User: The target is a DUF6941 family protein from Lactiplantibacillus, possibly one domain of it: MTEESISAQIVFSENIDRVNNQNGLGSTVRLVNPTLTLGMPIVPTALSFSATVLTDGLSFDTDHHIKFTITDENNNVLSKVEGDIKSFAEPTKGGFNFNLDFRNVVFQQAGEYNGIFSLDGQNIQSQKFRTFATSVAPTDGMN
The starting binder is a nanobody: QVQLQESGGGLVQAGGSLRLSCAASGNINSFDLMGWYRQAPGKEREFVAAIDDFGRTYYADSVKGRFTISRDNAKNTVYLQMNSLKPEDTAVYYCASLFNGYWGQGTQVTVSS

Modelled complex:
């Protein structure tokens, strides 16, 4: 019987900037252009973007398997990142914040997509996003 | 592929300090969650410290207040500053990418009485 109530939030962004903290300890993450929509300069195309997952309520007294999956509206997988988190042998609940870089993910068409965060085989949170064809035309008549 | 290379281990007297470094190379999400583990003779490998992408840190109770984990994202390097060292800190220290399951080869730390 699981007693854990894990919460997660998913934020997509066009990029992540990682900079060192002013005090010289640790780093700061800056989400560049958080968005629920991504432009496709041509269709189909490959896009690169970041998914930030903010978690709370995770127990660190056992190993966990983390998975993040990008799917289309028919649940076909376009890309995924997955891995294991080793236990800390600590009873105190907390969370990790994950910044996942997705590189060159091929989108066959403009449309609706999902980012799905899973913990230990259980989907914890899902975030819909969309892609759309951009109007980048160099044909304004003056070339 | 992620490669992790530890350095900075050695022999030090009790009460002394050492700074361990872990240089990481690779192109994937390997730096999302980094940590240090240690294995002392006759004991199982145990957690020491971890740091996430946002700089949040986690420590085993036995090292809180003495050890500090930090990272330099420009160099893809994680550090463990170990102060007030005790003989019971003697162990092989391993750098790990916990999200992707990669481990370094380890560096020996020996604290003499």
């Amino acid at each position: 019987m699981t007693e854990e109530s894990i919460s997660a939030q998913i934020v997509f962004s066009e990029n992540i900037d990682r900079v060192n903290n002013q005090n010289g300890l640790g780093s700061t993450v800056r989400l560049v252009n958080p968005t629920l929509t991504l432009g496709m300069p041509i269709v189909p195309t490959a896009l690169s973007f970041s998914a930030t997952v903010l978690t709370d309520g995770l127990s660190f007294d056992t190993d966990h398997h983390i998975k993040f999956t990008i799917t289309d509206e028919n649940n076909n997988v376009l890309s995924k990142v997955e891995g294991d988190i080793k236990s800390f042998a600590e009873p105190t609940k907390g969370g990790f914040n994950f910044n996942l870089d997705f590189r060159n993910v091929v989108f066959q068409q403009a449309g609706e997509y999902n980012g799905i965060f899973s913990l230990d085989g259980q989907n914890i949170q899902s975030q819909k996003f969309r892609t759309f064809a951009t109007s980048v035309a160099p044909t304004d008549g003056m070339n | 592929q992620v490669q992790l290379q530890e350095s900075g281990g050695g022999l030090v007297q009790a009460g002394g300090s050492l700074r361990l470094s872990c240089a990481a190379s690779g192109n994937i999400n390997s730096f999302d969650l980094m940590g240090w583990y240690r294995q002392a003779p006759g004991k199982e490998r145990e957690f020491v410290a971890a740091i996430d992408d946002f700089g949040r840190t986690y420590y085993a109770d036995s090292v809180k207040g003495r050890f500090t984990i930090s990272r330099d994202n420009a160099k893809n390097t994680v550090y463990l500053q170990m102060n007030s060292l005790k003989p019971e800190d003697t162990a092989v220290y391993y750098c790990a990418s916990l999200f992707n399951g990669y481990w370094g080869q380890g560096t020996q730390v020996t604290v003499s009485s």
How does it sit?

Model: Numbering runs sequentially along each chain, not by an antibody scheme. The nanobody lies mostly across target strands. CDR1 meets target N99, L100 and D101, CDR2 reaches target R18, F60 and G95 through N97, and CDR3 rests against a largely hydrophobic patch around target I66. All structures and outcomes here are computed, with no experiment behind them. Each variant is compared with the parent, the best design up to that point.

User: What does F99K in CDR3 do?

Model: Predicted binding is much weaker. Binder F99 nestles among target I66, V81, E82, F98 and L100, whereas the lysine variant has no reliably modelled position. Trading an aromatic ring for a charge probably suits this greasy patch poorly.

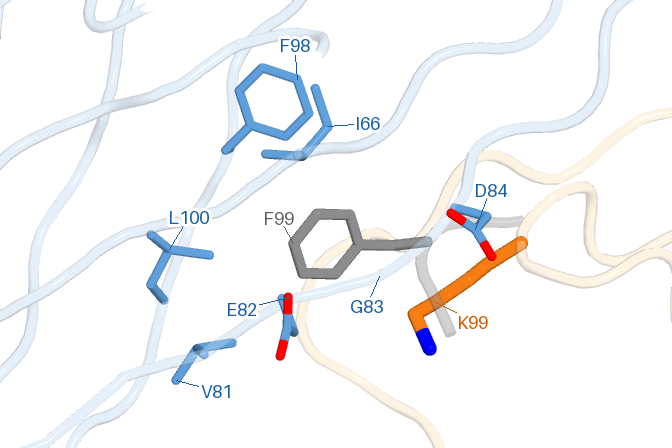
F99K beside target I66, V81, F98 and L100, with the old side chain gray, the new one orange and target residues blue. Each close-up shows one of several predicted models, with close polar atoms joined by dashes; the text counts only contacts that most of the models share.

User: And D32N in CDR1?

Model: The modelled interaction gets stronger, so this becomes the parent. The aspartate only touches target N99; asparagine also hydrogen-bonds to its backbone and reaches target F98. A neutral amide may sit more comfortably against this strand. Binder L98 also gains a backbone hydrogen bond with target K86.

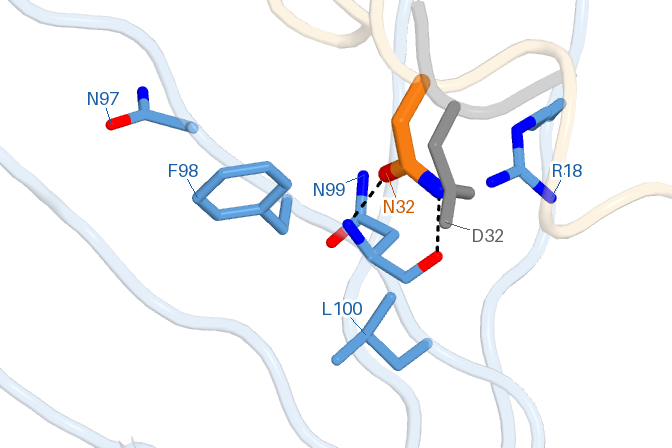
D32N with target N97, F98 and N99.

User: How about N29F, also in CDR1?

Model: It is predicted to impair binding. Phenylalanine still touches target V81 and L100, but cannot make asparagine's hydrogen bond to the target D101 backbone. The extra hydrophobic surface apparently does not compensate.

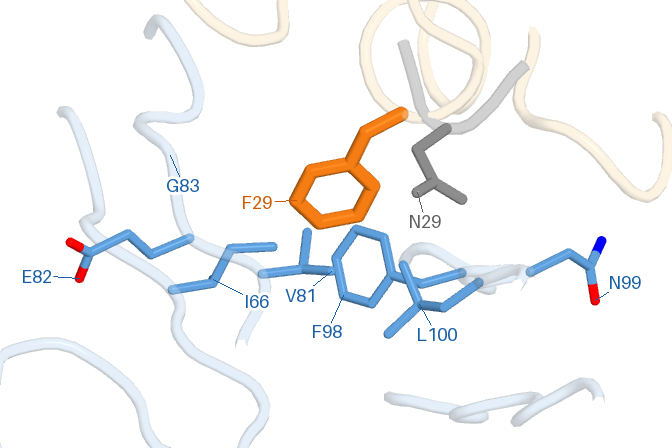
N29F with target V81, N99 and L100.

User: What about D52E/G101D, in CDR2 and CDR3?

Model: Predicted binding is stronger, and both swaps carry forward. Binder E52 stays against target F96 but loses aspartate's hydrogen bond to the target N97 backbone. Binder residue 101 only grazes target D84, before and after. These contacts do not explain the gain, and neither swap can be credited alone.

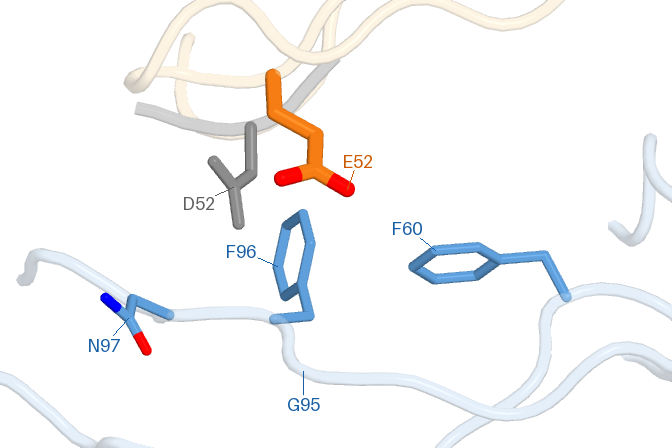
D52E with target G95, F96 and N97.

User: And N29R/G55K, in CDR1 and CDR2?

Model: The modelled interaction gets far weaker. Arginine gives up asparagine's hydrogen bond and snug fit, merely brushing target N99 and D101. Binder K55 hardly reaches target N23 and L25. The losses at binder position 29 are a plausible cause, though the lysine may contribute.

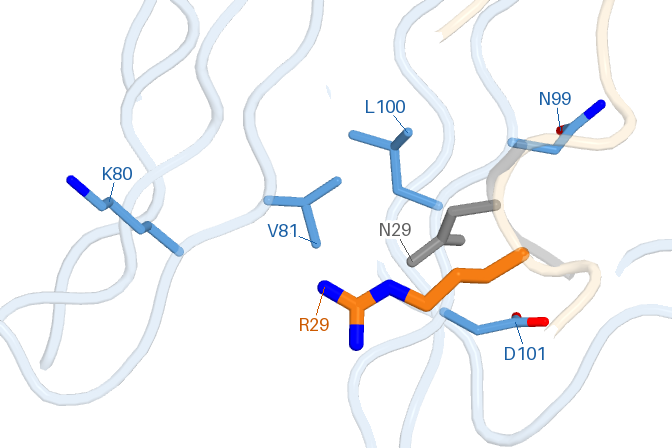
N29R with target V81, N99, L100 and D101.

User: What happens with L33R in CDR1?

Model: This swap is predicted to impair binding severely. Leucine lies against target F60 and F96, and arginine touches both plus F88. Despite that wider reach, a charge is probably costly to bury among these rings.

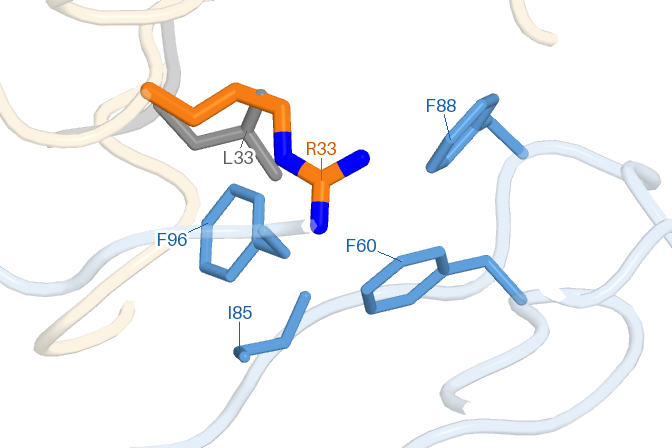
L33R with target F60, F88 and F96.

User: And E52I in CDR2?

Model: Predicted binding is weaker. Both side chains touch target F96, so the more hydrophobic one finds no new partner. Neighbouring binder D53 loses some contact with target R18 and S27, suggesting that branched isoleucine disturbs the loop.

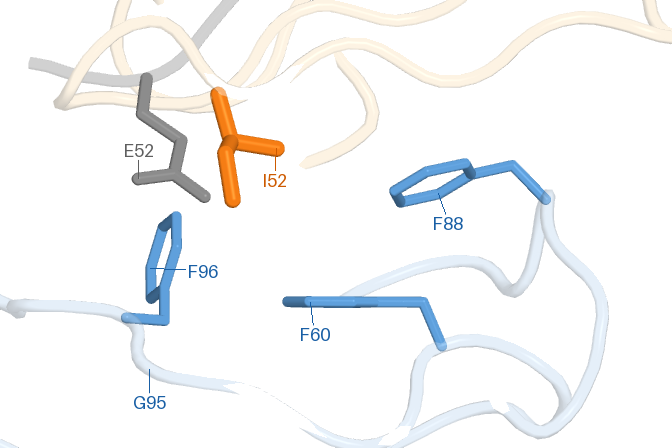
E52I with target F60, F88 and F96.

User: What does A50P/D53P do in CDR2?

Model: The modelled interaction gets much weaker. In the parent, binder A50 touches target F88, while binder D53 forms a salt bridge with target R18 and a hydrogen bond to N99. The variant cannot be placed with confidence. Proline removes that charge, and either swap could distort the backbone.

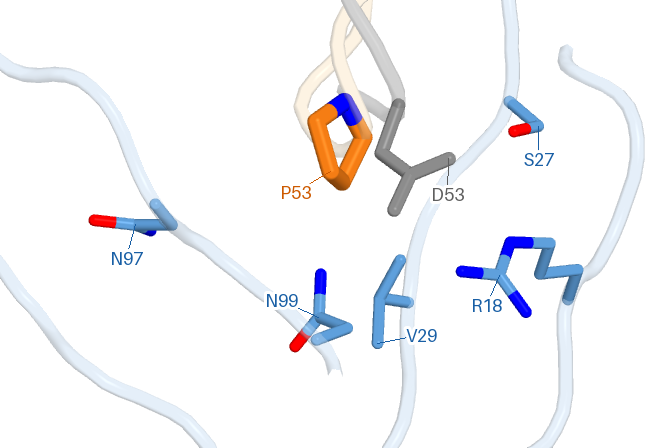
D53P with target R18, S27 and N99.

User: How about N29F/E52D?

Model: The pair is predicted to impair binding. Binder D52 recovers its hydrogen bond to the target N97 backbone, while binder F29 again forfeits the one to target D101. N29F is already unfavorable alone, so this says little about aspartate versus glutamate.

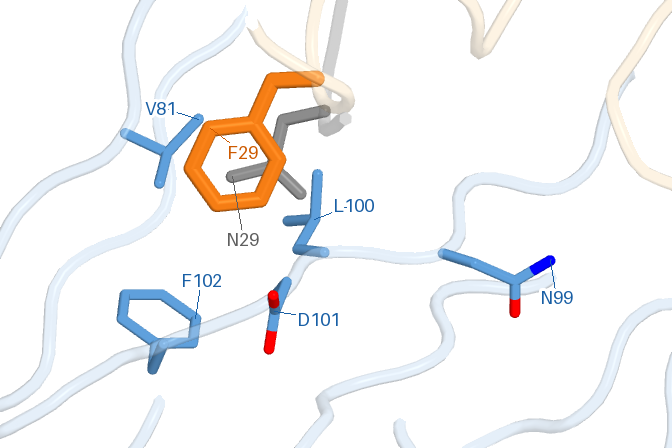
N29F with target V81, L100 and D101.

User: And N32D?

Model: Predicted binding is far weaker. Aspartate keeps the hydrogen bond to the target N99 backbone and adds a salt bridge with target R18, but loses target F98. Binder N100 also loses its backbone bond with target D84. The salt bridge seemingly cannot make up for a poorer fit along the strands.

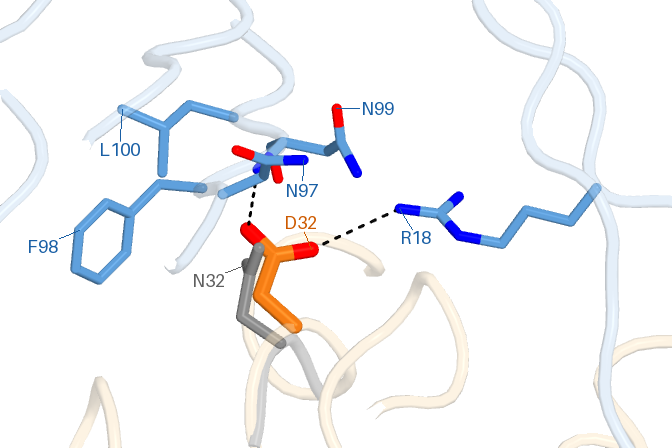
N32D with target R18, F98 and N99.

User: What about N29S/N32S?

Model: The modelled interaction gets much weaker. The serines preserve the hydrogen bonds to the target D101 and N99 backbones, but lose the asparagines' close contact with target V81, F98 and L100. Size therefore seems to matter as well as bonding, though the two swaps' shares cannot be separated.

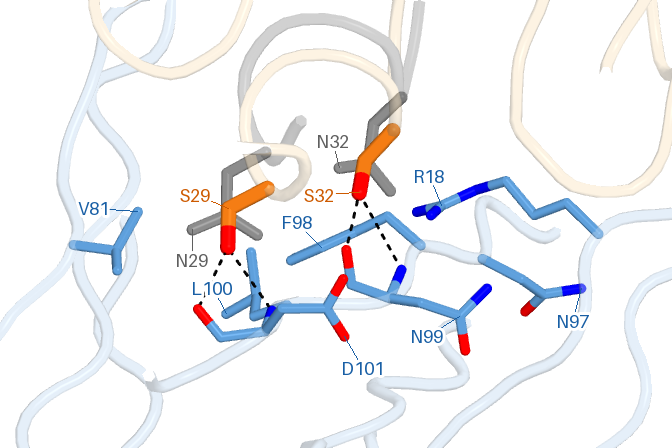
N29S/N32S with target V81, F98, N99, L100 and D101.

User: And R56K in CDR2?

Model: It is predicted to improve binding greatly, and joins the parent. Arginine only skims target G94 and G95 here, whereas lysine hydrogen-bonds to the G95 backbone. Binder F99 also gains contact with target F96 and a backbone bond with D84. The slimmer side chain may let the whole interface settle.

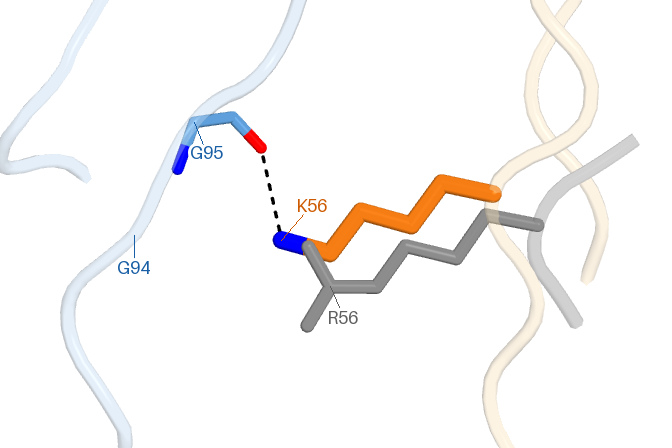
R56K with target G94 and G95.

User: What does E52N do?

Model: Predicted binding is essentially unchanged, so the parent keeps E52. Asparagine touches target F96 just as glutamate does, with gains and losses elsewhere. A negative charge appears unnecessary here.

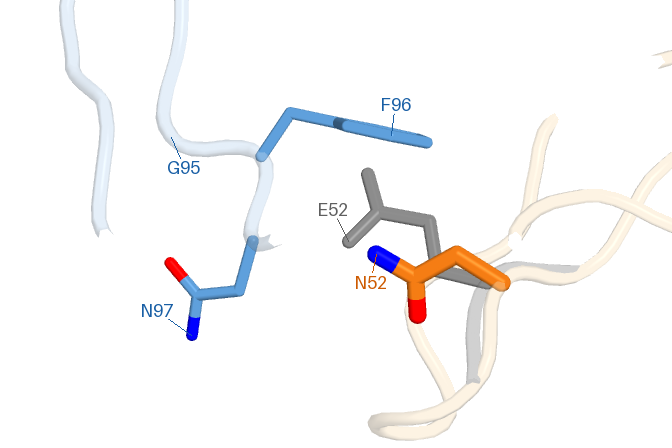
E52N with target G95, F96 and N97.

User: How about L98K in CDR3?

Model: The modelled interaction gets weaker. Binder L98 leans on target F88 and shares a backbone hydrogen bond with target K86. Lysine loses both and lies against K86 instead, where like charges may repel. Adjacent binder F99 also loses contact with target F96 and F98.

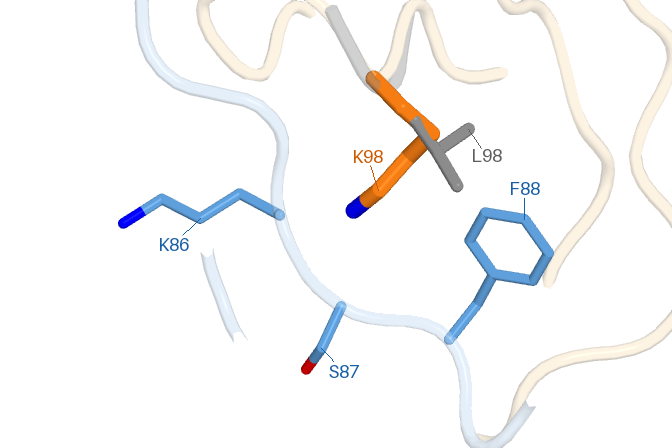
L98K with target K86, S87 and F88.

User: And E52R?

Model: Predicted binding is much weaker. Arginine retains contact with target F96 and hydrogen-bonds to the target G95 backbone, but binder K56 loses its own bond there. The two positive side chains may be competing for one spot.

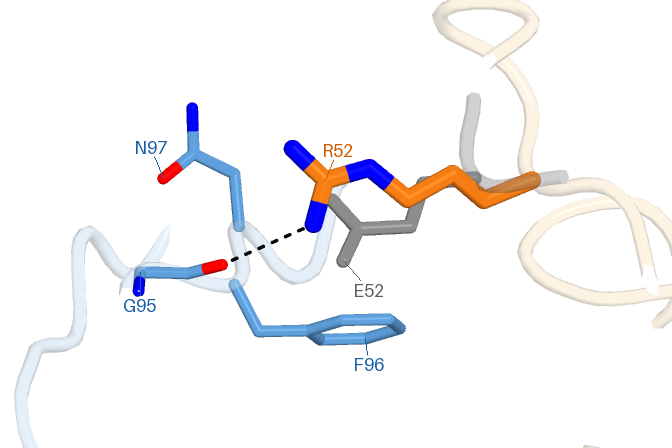
E52R with target G95, F96 and N97.

User: What happens with Y58F in CDR2?

Model: It is predicted to impair binding sharply. Tyrosine lies against target F60, F88 and E90, while phenylalanine leaves them for target T92. The hydroxyl may help position the ring, although it makes no evident hydrogen bond in the parent.

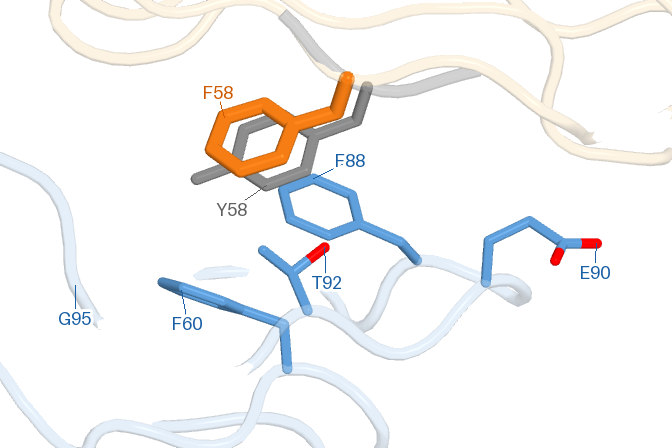
Y58F with target F60, F88, E90 and T92.

User: Which design comes out best overall?

Model: The one carrying D32N/D52E/R56K/G101D: QVQLQESGGGLVQAGGSLRLSCAASGNINSFNLMGWYRQAPGKEREFVAAIEDFGKTYYADSVKGRFTISRDNAKNTVYLQMNSLKPEDTAVYYCASLFNDYWGQGTQVTVSS
Its predicted binding is much stronger than the starting design's, and its interface is modelled with confidence. In this complex, binder D101 forms a salt bridge with target K86.

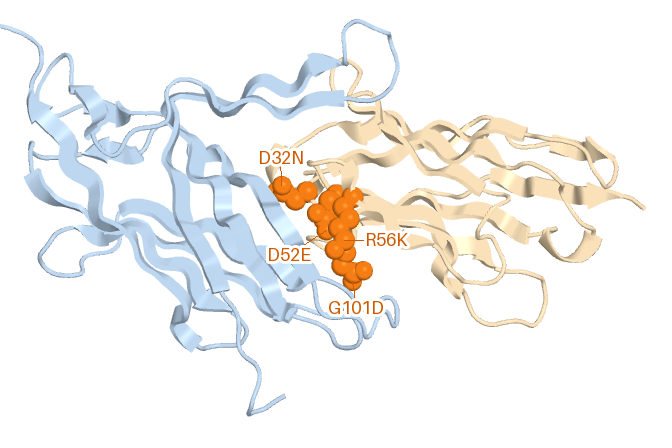
The final complex, with the target pale blue, the binder pale orange and side chains that differ from the start as orange spheres.

User: So what does this target want from a binder?

Model: The predictions favor hydrophobic side chains on its nonpolar patches: binder F99 by target I66, F98 and L100, binder L33 on target F96, and binder L98 on target F88, with tyrosine retained at binder position 58. They also favor well-sized hydrogen-bonding groups along the target backbone: binder N29, N32 and K56 facing target D101, N99 and G95, respectively. Binder D53 pairs with target R18, though its contribution is never isolated, and binder position 52 accepts glutamate or asparagine.

On the binder, they disfavor positive charges at 33, 52, 98 and 99, isoleucine at 52, phenylalanine at 29 or 58, aspartate at 32, paired serines at 29 and 32, and paired prolines in CDR2. An added salt bridge or hydrogen bond is no sure gain when neighbouring contacts are lost.